# Reading a nanobody interface on a RelE/ParE toxin

The target is a type II toxin-antitoxin system RelE/ParE family toxin from Verrucomicrobiota: MIRVLLSERIKKTAGKLPPDVREKASQAIADVGPAFGDPHQHRGLGLRKLARRSYEVRVHLQWRVVFIYDGKTLIAYDVMNHDEVLLWLRGQRK

The starting binder is a nanobody (VHH): QVQLVESGGGLVQAGGSLRLSCAASGSSISNYLNGWYRQAPGKERELVAAIGFSGFTSYADSVKGRFTISRDNAKNTVYLQMNSLKPEDTAVYYCNFEGNVLSGNSFGTLQYWGKGTPVTVSS

The site is mostly helical. On the target, Ile10, Lys11, Ala14, Gly15, Arg22 and nearby strand residue Leu6 face the binder's CDR3 loop. Ser26, Gln27, Ile29 and Ala30 lie mid-site, while Met1, Asp31, Pro34, Ala35, Gln41, Gly44 and Leu45 face CDR2.

Every structure, and every verdict on whether binding rises, falls or holds, is computed rather than measured. Numbering is sequential along each chain, not by an antibody scheme. Substituted residues belong to the binder, and their contact partners to the target. Each candidate is built on the baseline, the best design so far.

## 1. E98Q, N100Y, F107E

In CDR3, Glu98 forms a salt bridge with Arg3, Asn100 touches Leu6 and Ser26, and Phe107 nestles among Leu6, Ile10, Lys11, Ala14, Arg22 and Ile29. Predicted binding after these substitutions is about the same, so the baseline stays. The salt bridge goes and Glu107 finds no steady partner. Tyr100 may compensate by spreading across Val4, Leu6, Ile29 and Ala30, helped by binder Leu102 shifting toward Ile10 and Ala14.

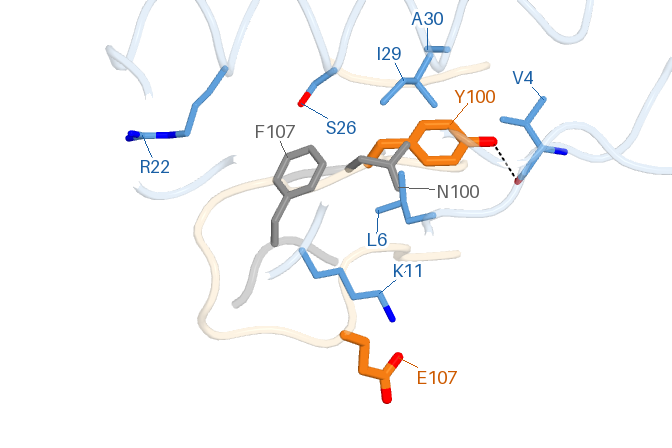
N100Y and F107E near target Leu6, Lys11 and Ile29, with old side chains gray, new ones orange and target residues blue. Throughout, dashed lines are the polar contacts of just the one model drawn; a bond that most other predictions lack is treated as absent in the text.

## 2. N100V, F107V

The same Asn100 and Phe107, both touching Leu6, become valines. Affinity is estimated to be lower than the baseline's. Val100 adds contact with Ile29, but Val107 reaches only Lys11, probably too short to replace the ring.

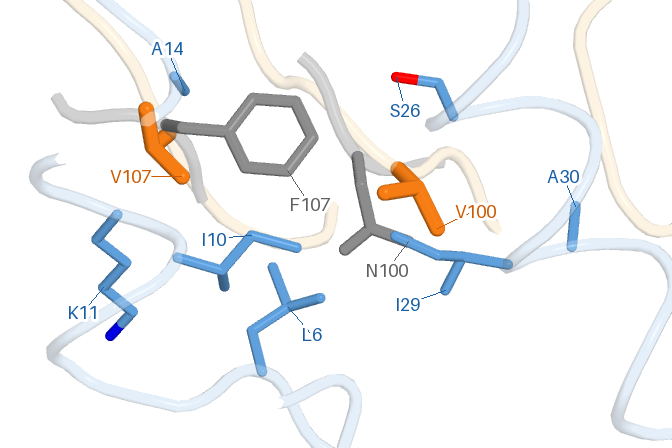
N100V and F107V near target Leu6, Lys11 and Ile29.

## 3. L102I, F107L

CDR3's Leu102 rests against Gly15 and Arg22, near Phe107's patch. With these substitutions, predicted affinity drops. Ile102 retains only Arg22, and Leu107 misses Ile10, Arg22 and Ile29. Both remain hydrophobic, so shape may be the issue.

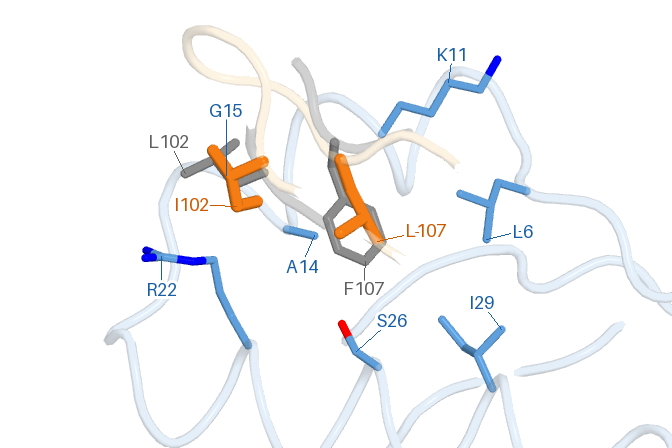
L102I and F107L near target Ala14, Gly15 and Arg22.

## 4. F53Q, L102E

CDR2's Phe53 leans on Gln27, its backbone hydrogen-bonded to Asp31, while Leu102 touches Gly15 and Arg22. Against the baseline, this variant ranks lower for predicted binding. Gln53 preserves the old contacts, but Glu102 disengages: an opposite charge near Arg22 does not guarantee a salt bridge.

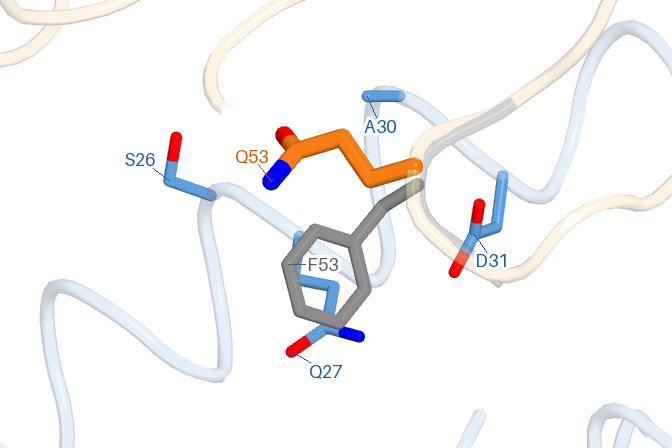
F53Q near target Gln27, Ala30 and Asp31.

## 5. F53H, G108Y, T109V

Phe53 contacts Gln27 and Asp31, whereas CDR3's Gly108 and Thr109 only graze Leu6. The modelled complex is destabilized. His53 hydrogen-bonds to Gln27 and Val109 meets Leu6, but Tyr108 finds no partner. Binder Asn100 loses its contacts, perhaps because replacing a flexible glycine reshapes the loop.

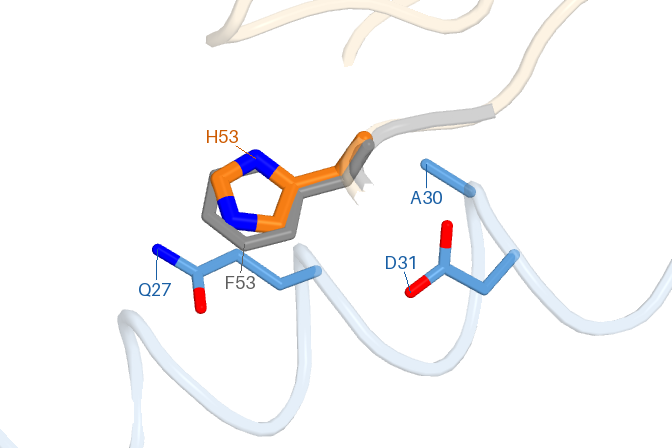
F53H near target Gln27, Ala30 and Asp31.

## 6. F53P, S58N, N100V

Phe53 contacts Gln27 and Asp31, CDR2's Ser58 touches Met1 and Pro34, and Asn100 meets Leu6 and Ser26. The variant looks like a stronger binder in the model and becomes the baseline, carrying all three substitutions forward.

Pro53 fits against Gln27, Ala30 and Asp31, Asn58 keeps serine's partners, and Val100 lies against Leu6, Ser26 and Ile29. Elsewhere, binder Asn31 hydrogen-bonds to Gln27, Asn105 bonds to Gly15's backbone, and Ser106 reaches Lys11. Proline may stiffen CDR2 while valine suits its hydrophobic neighbours, but no substitution can be credited alone.

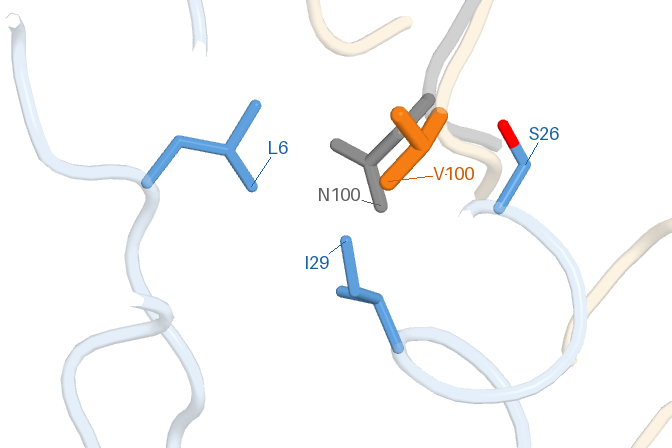
N100V near target Leu6, Ser26 and Ile29.

## 7. N58L, S106L

Asn58 touches Met1 and Pro34, and CDR3's Ser106 touches Lys11. Predicted binding is far weaker, so the baseline stays. Leu58 only brushes Pro34, Leu106 disengages, and binder Phe56 loses Gly44 and Leu45. The added hydrophobic bulk seems to unseat CDR2.

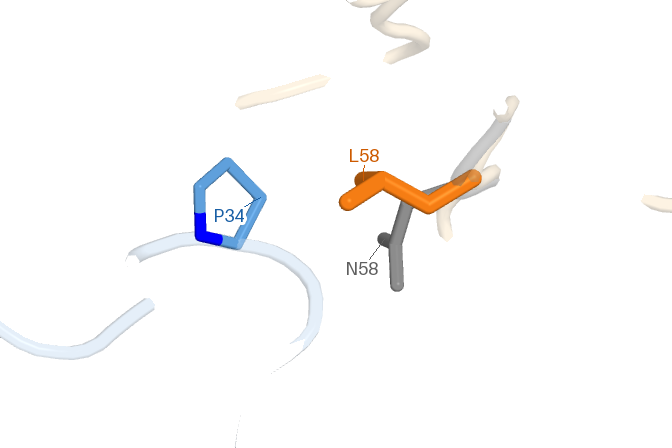
N58L near target Pro34, with the old binder laid onto the new pose.

## 8. A50L, F56T, N58I

In CDR2, Ala50 touches Met1, Asn58 touches Met1 and Pro34, and Phe56 spans Asp31, Ala35, Gln41, Gly44 and Leu45. Affinity is estimated to be far below the baseline's. The model cannot place the binder reliably, so there are no new contacts to read. Crowding Met1 while removing the ring is a plausible cause.

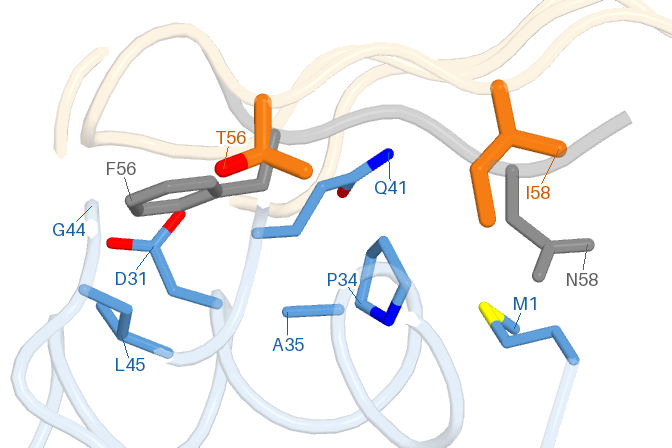
F56T and N58I near target Met1, Pro34 and Leu45.

## 9. P53S, F107I

Pro53 contacts Gln27, Ala30 and Asp31, while Phe107 now covers Ile10, Lys11, Ala14 and Arg22. These substitutions cost predicted affinity. Ser53 loses Ala30 and Ile107 keeps only Lys11, so thinner packing in both loops may be responsible.

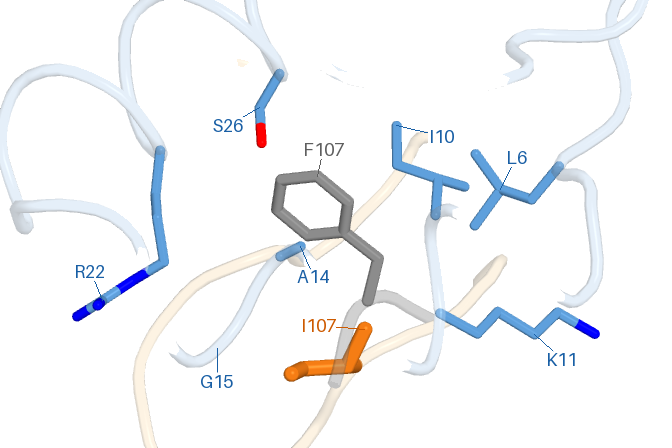
F107I near target Ile10, Lys11 and Ala14.

## 10. A50H, S54A

Ala50 touches Met1, and CDR2's Ser54 hydrogen-bonds to Asp31 through both backbone and side chain. The variant ranks below the baseline for predicted binding. His50 adds Pro34, but Ala54 keeps only the backbone bond. Losing a hydroxyl partner for the carboxylate is a likely cost, though histidine's bulk may contribute.

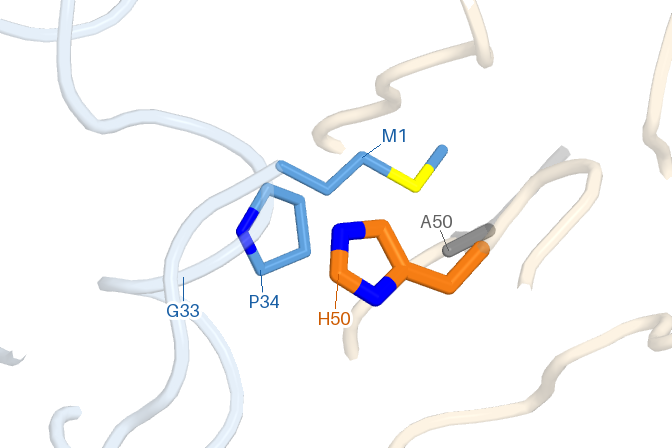
A50H near target Met1, Gly33 and Pro34.

## 11. N31S, F107L

CDR1's Asn31 hydrogen-bonds to Gln27, and Phe107 covers the patch around Ala14. The modelled complex is essentially as stable as before, and the baseline stays. Ser31 disengages and Leu107 only skims Lys11. Binder Leu102 picks up Leu6, Ile10 and Ala25, possibly standing in for the ring.

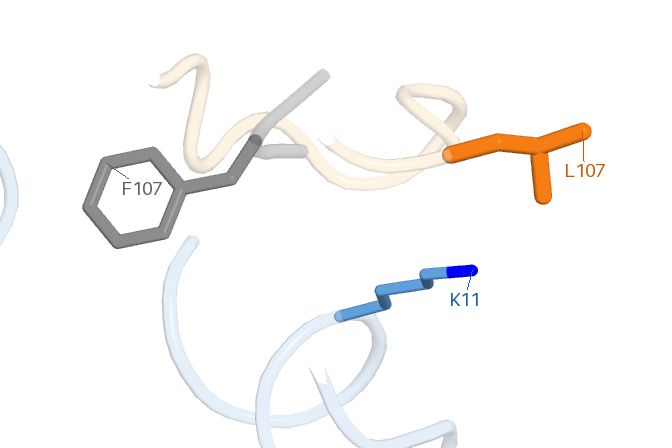
F107L near target Lys11, with the old binder laid onto the new pose.

## 12. L33M, F56M, N58D

CDR1's Leu33 touches Pro34, Phe56 spans Asp31 to Leu45, and Asn58 meets Met1 and Pro34. In the model this variant seems no different as a binder, and it is not adopted. Met56 keeps all the ring's partners, Met33 adds Met1, and Asp58 hydrogen-bonds to Met1's backbone. Position 56 apparently needs hydrophobic reach more than aromaticity.

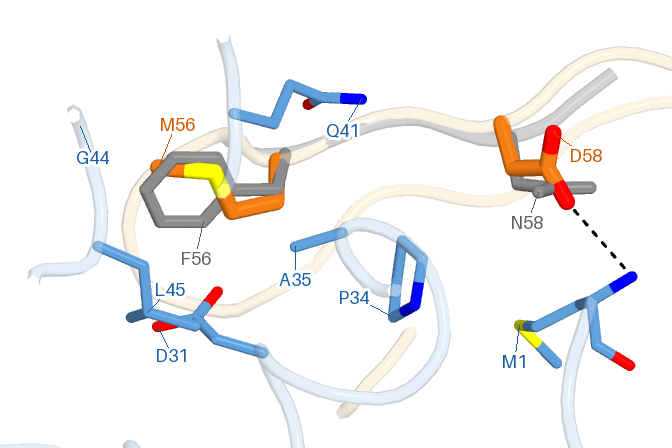
F56M and N58D near target Met1, Pro34 and Leu45.

## 13. F56Q, N105H

Phe56 occupies its patch by Leu45, and CDR3's Asn105 bonds backbone to backbone with Gly15. Predicted binding is weaker. Gln56 retains only Ala35, and His105 loses its bond. Glutamine is about as long as methionine, so its polarity may be the mismatch.

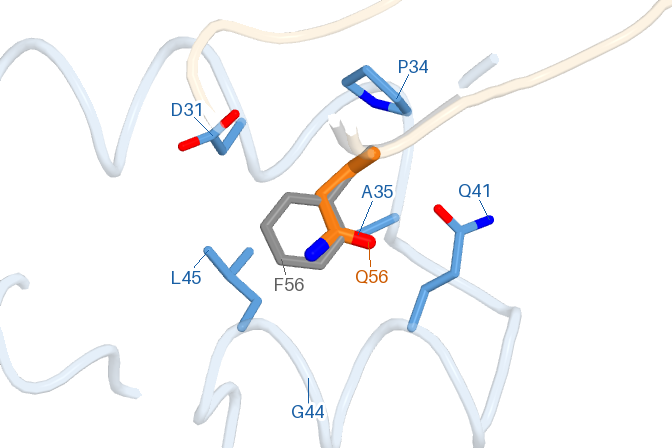
F56Q near target Ala35, Gln41 and Leu45.

## 14. G52L, F56N, T57S

In CDR2, Gly52 lies just off Ala30, Asp31 and Pro34, Phe56 reaches Leu45, and Thr57's backbone bonds to Gln41. Estimated affinity is much lower than the baseline's, and no trustworthy placement emerges. Leucine may not fit glycine's narrow gap, and a short, polar Asn56 probably leaves the ring's patch uncovered.

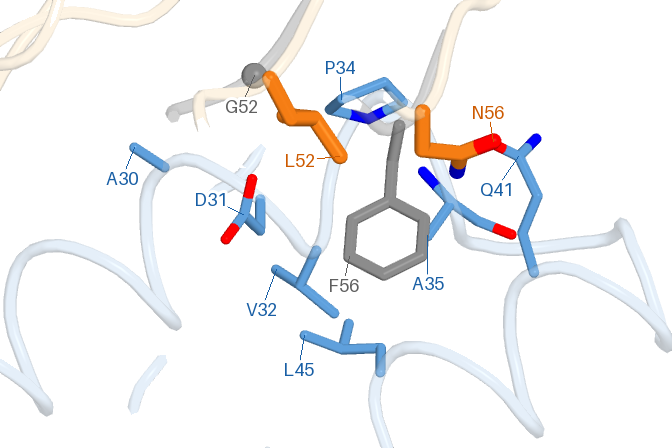
G52L and F56N near target Ala30, Asp31 and Pro34, with the variant laid onto the earlier design's pose.

## 15. N31Q, N105D, F107M

Asn31 bonds to Gln27, Asn105 bonds to Gly15, and Phe107 covers the Ala14 patch. Predicted affinity is neither gained nor lost, so the baseline stays. Gln31 and Asp105 disengage, and Met107 keeps only Lys11. Binder Val100, Leu102 and Ser103 find new partners, but the contacts do not fully explain the tie.

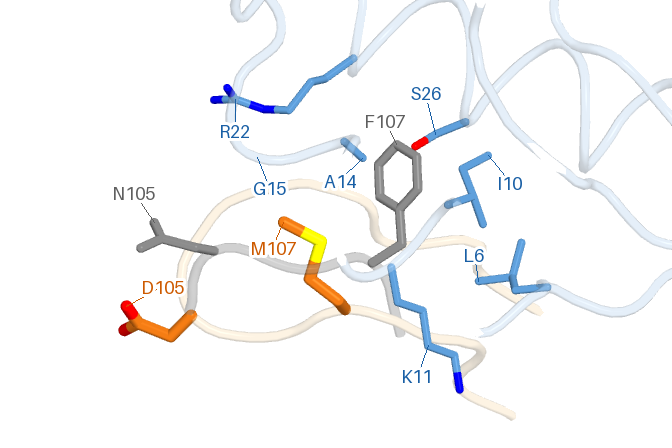
N105D and F107M near target Lys11, Gly15 and Arg22.

## 16. P53V, F107L

Pro53 sits against Gln27, Ala30 and Asp31, and Phe107 against the Ala14 patch. The variant ranks lower for predicted binding. Val53 loses Ala30, and Leu107 has no lasting contact. F107L was tolerated in candidate 11, which hints that proline matters, although the accompanying substitutions differ.

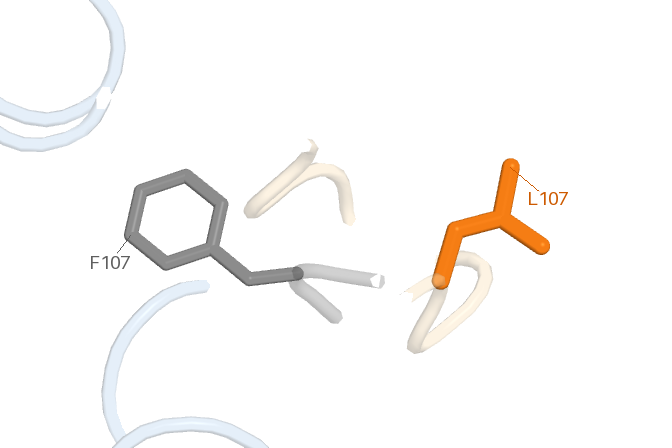
F107L with the old binder laid onto the new pose, and no target residue close enough to draw.

## 17. P53A, S106A, F107Y

Pro53 touches Gln27, Ala30 and Asp31, Ser106 touches Lys11, and Phe107 covers the Ala14 patch. The modelled complex is less stable. Ala53 loses Ala30, Ala106 disengages, and Tyr107 keeps only Lys11. Tyrosine's hydroxyl may suit this largely nonpolar patch poorly.

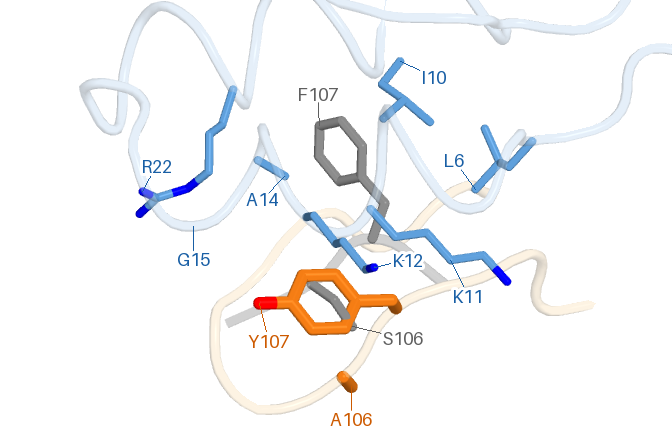
S106A and F107Y near target Ile10, Lys11 and Ala14.

## 18. N34M, E98Q

Neither CDR1's Asn34 nor CDR3's Glu98 steadily touches the target in the baseline. The modelled variant appears to be a stronger binder, and both substitutions are kept. Met34 and Gln98 also make no steady contact, though binder Asn31 now rests against Gln27. The contacts leave the gain largely unexplained; an indirect effect on loop support is possible.

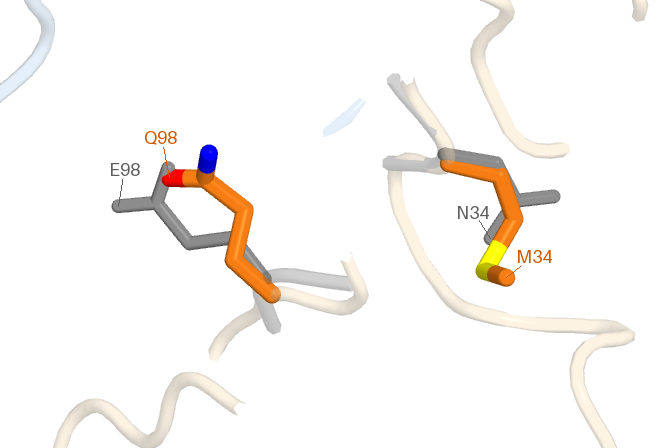
N34M and E98Q, with no target residue close enough to draw.

## The final design

Candidate 18 is the best overall, combining N34M, F53P, S58N, E98Q and N100V: QVQLVESGGGLVQAGGSLRLSCAASGSSISNYLMGWYRQAPGKERELVAAIGPSGFTNYADSVKGRFTISRDNAKNTVYLQMNSLKPEDTAVYYCNFQGVVLSGNSFGTLQYWGKGTPVTVSS

It is predicted to bind better than the starting design, and its modelled interface is confident.

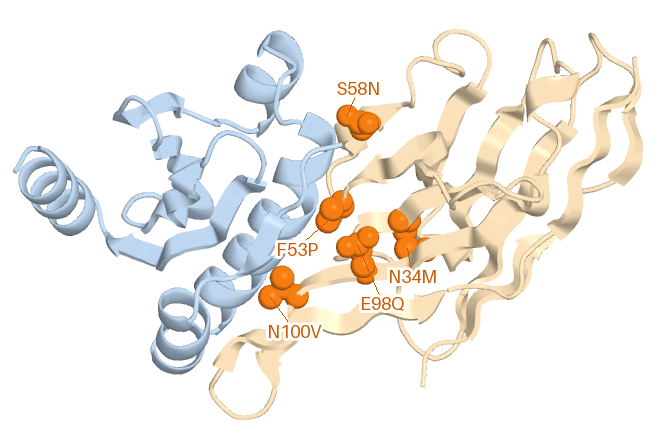
The final complex, with the target pale blue, the binder pale orange and side chains that differ from the start as orange spheres.

## What this target wants

Substitutions were always tested in groups, so these preferences are inferences. In CDR2, the predictions favor a large hydrophobic side chain at 56, phenylalanine or methionine, covering target Ala35, Gly44 and Leu45. They also favor Pro53 against target Ala30, Ser54 bonding to target Asp31, and a compact polar residue at 58 beside target Met1 and Pro34.

In CDR3, they favor Val100 against target Leu6 and Ile29, Leu102 by target Arg22, and Phe107 over target Ile10, Lys11 and Ala14. Replacing Phe107 is sometimes tolerated when neighbours take up contacts, but never accompanies a gain. Met34 and Gln98 are favored together, without direct contact.

The predictions argue against polar residues at 56, leucine or isoleucine at 58, and added bulk at 50 or 52. Every steep loss involves such changes in CDR2.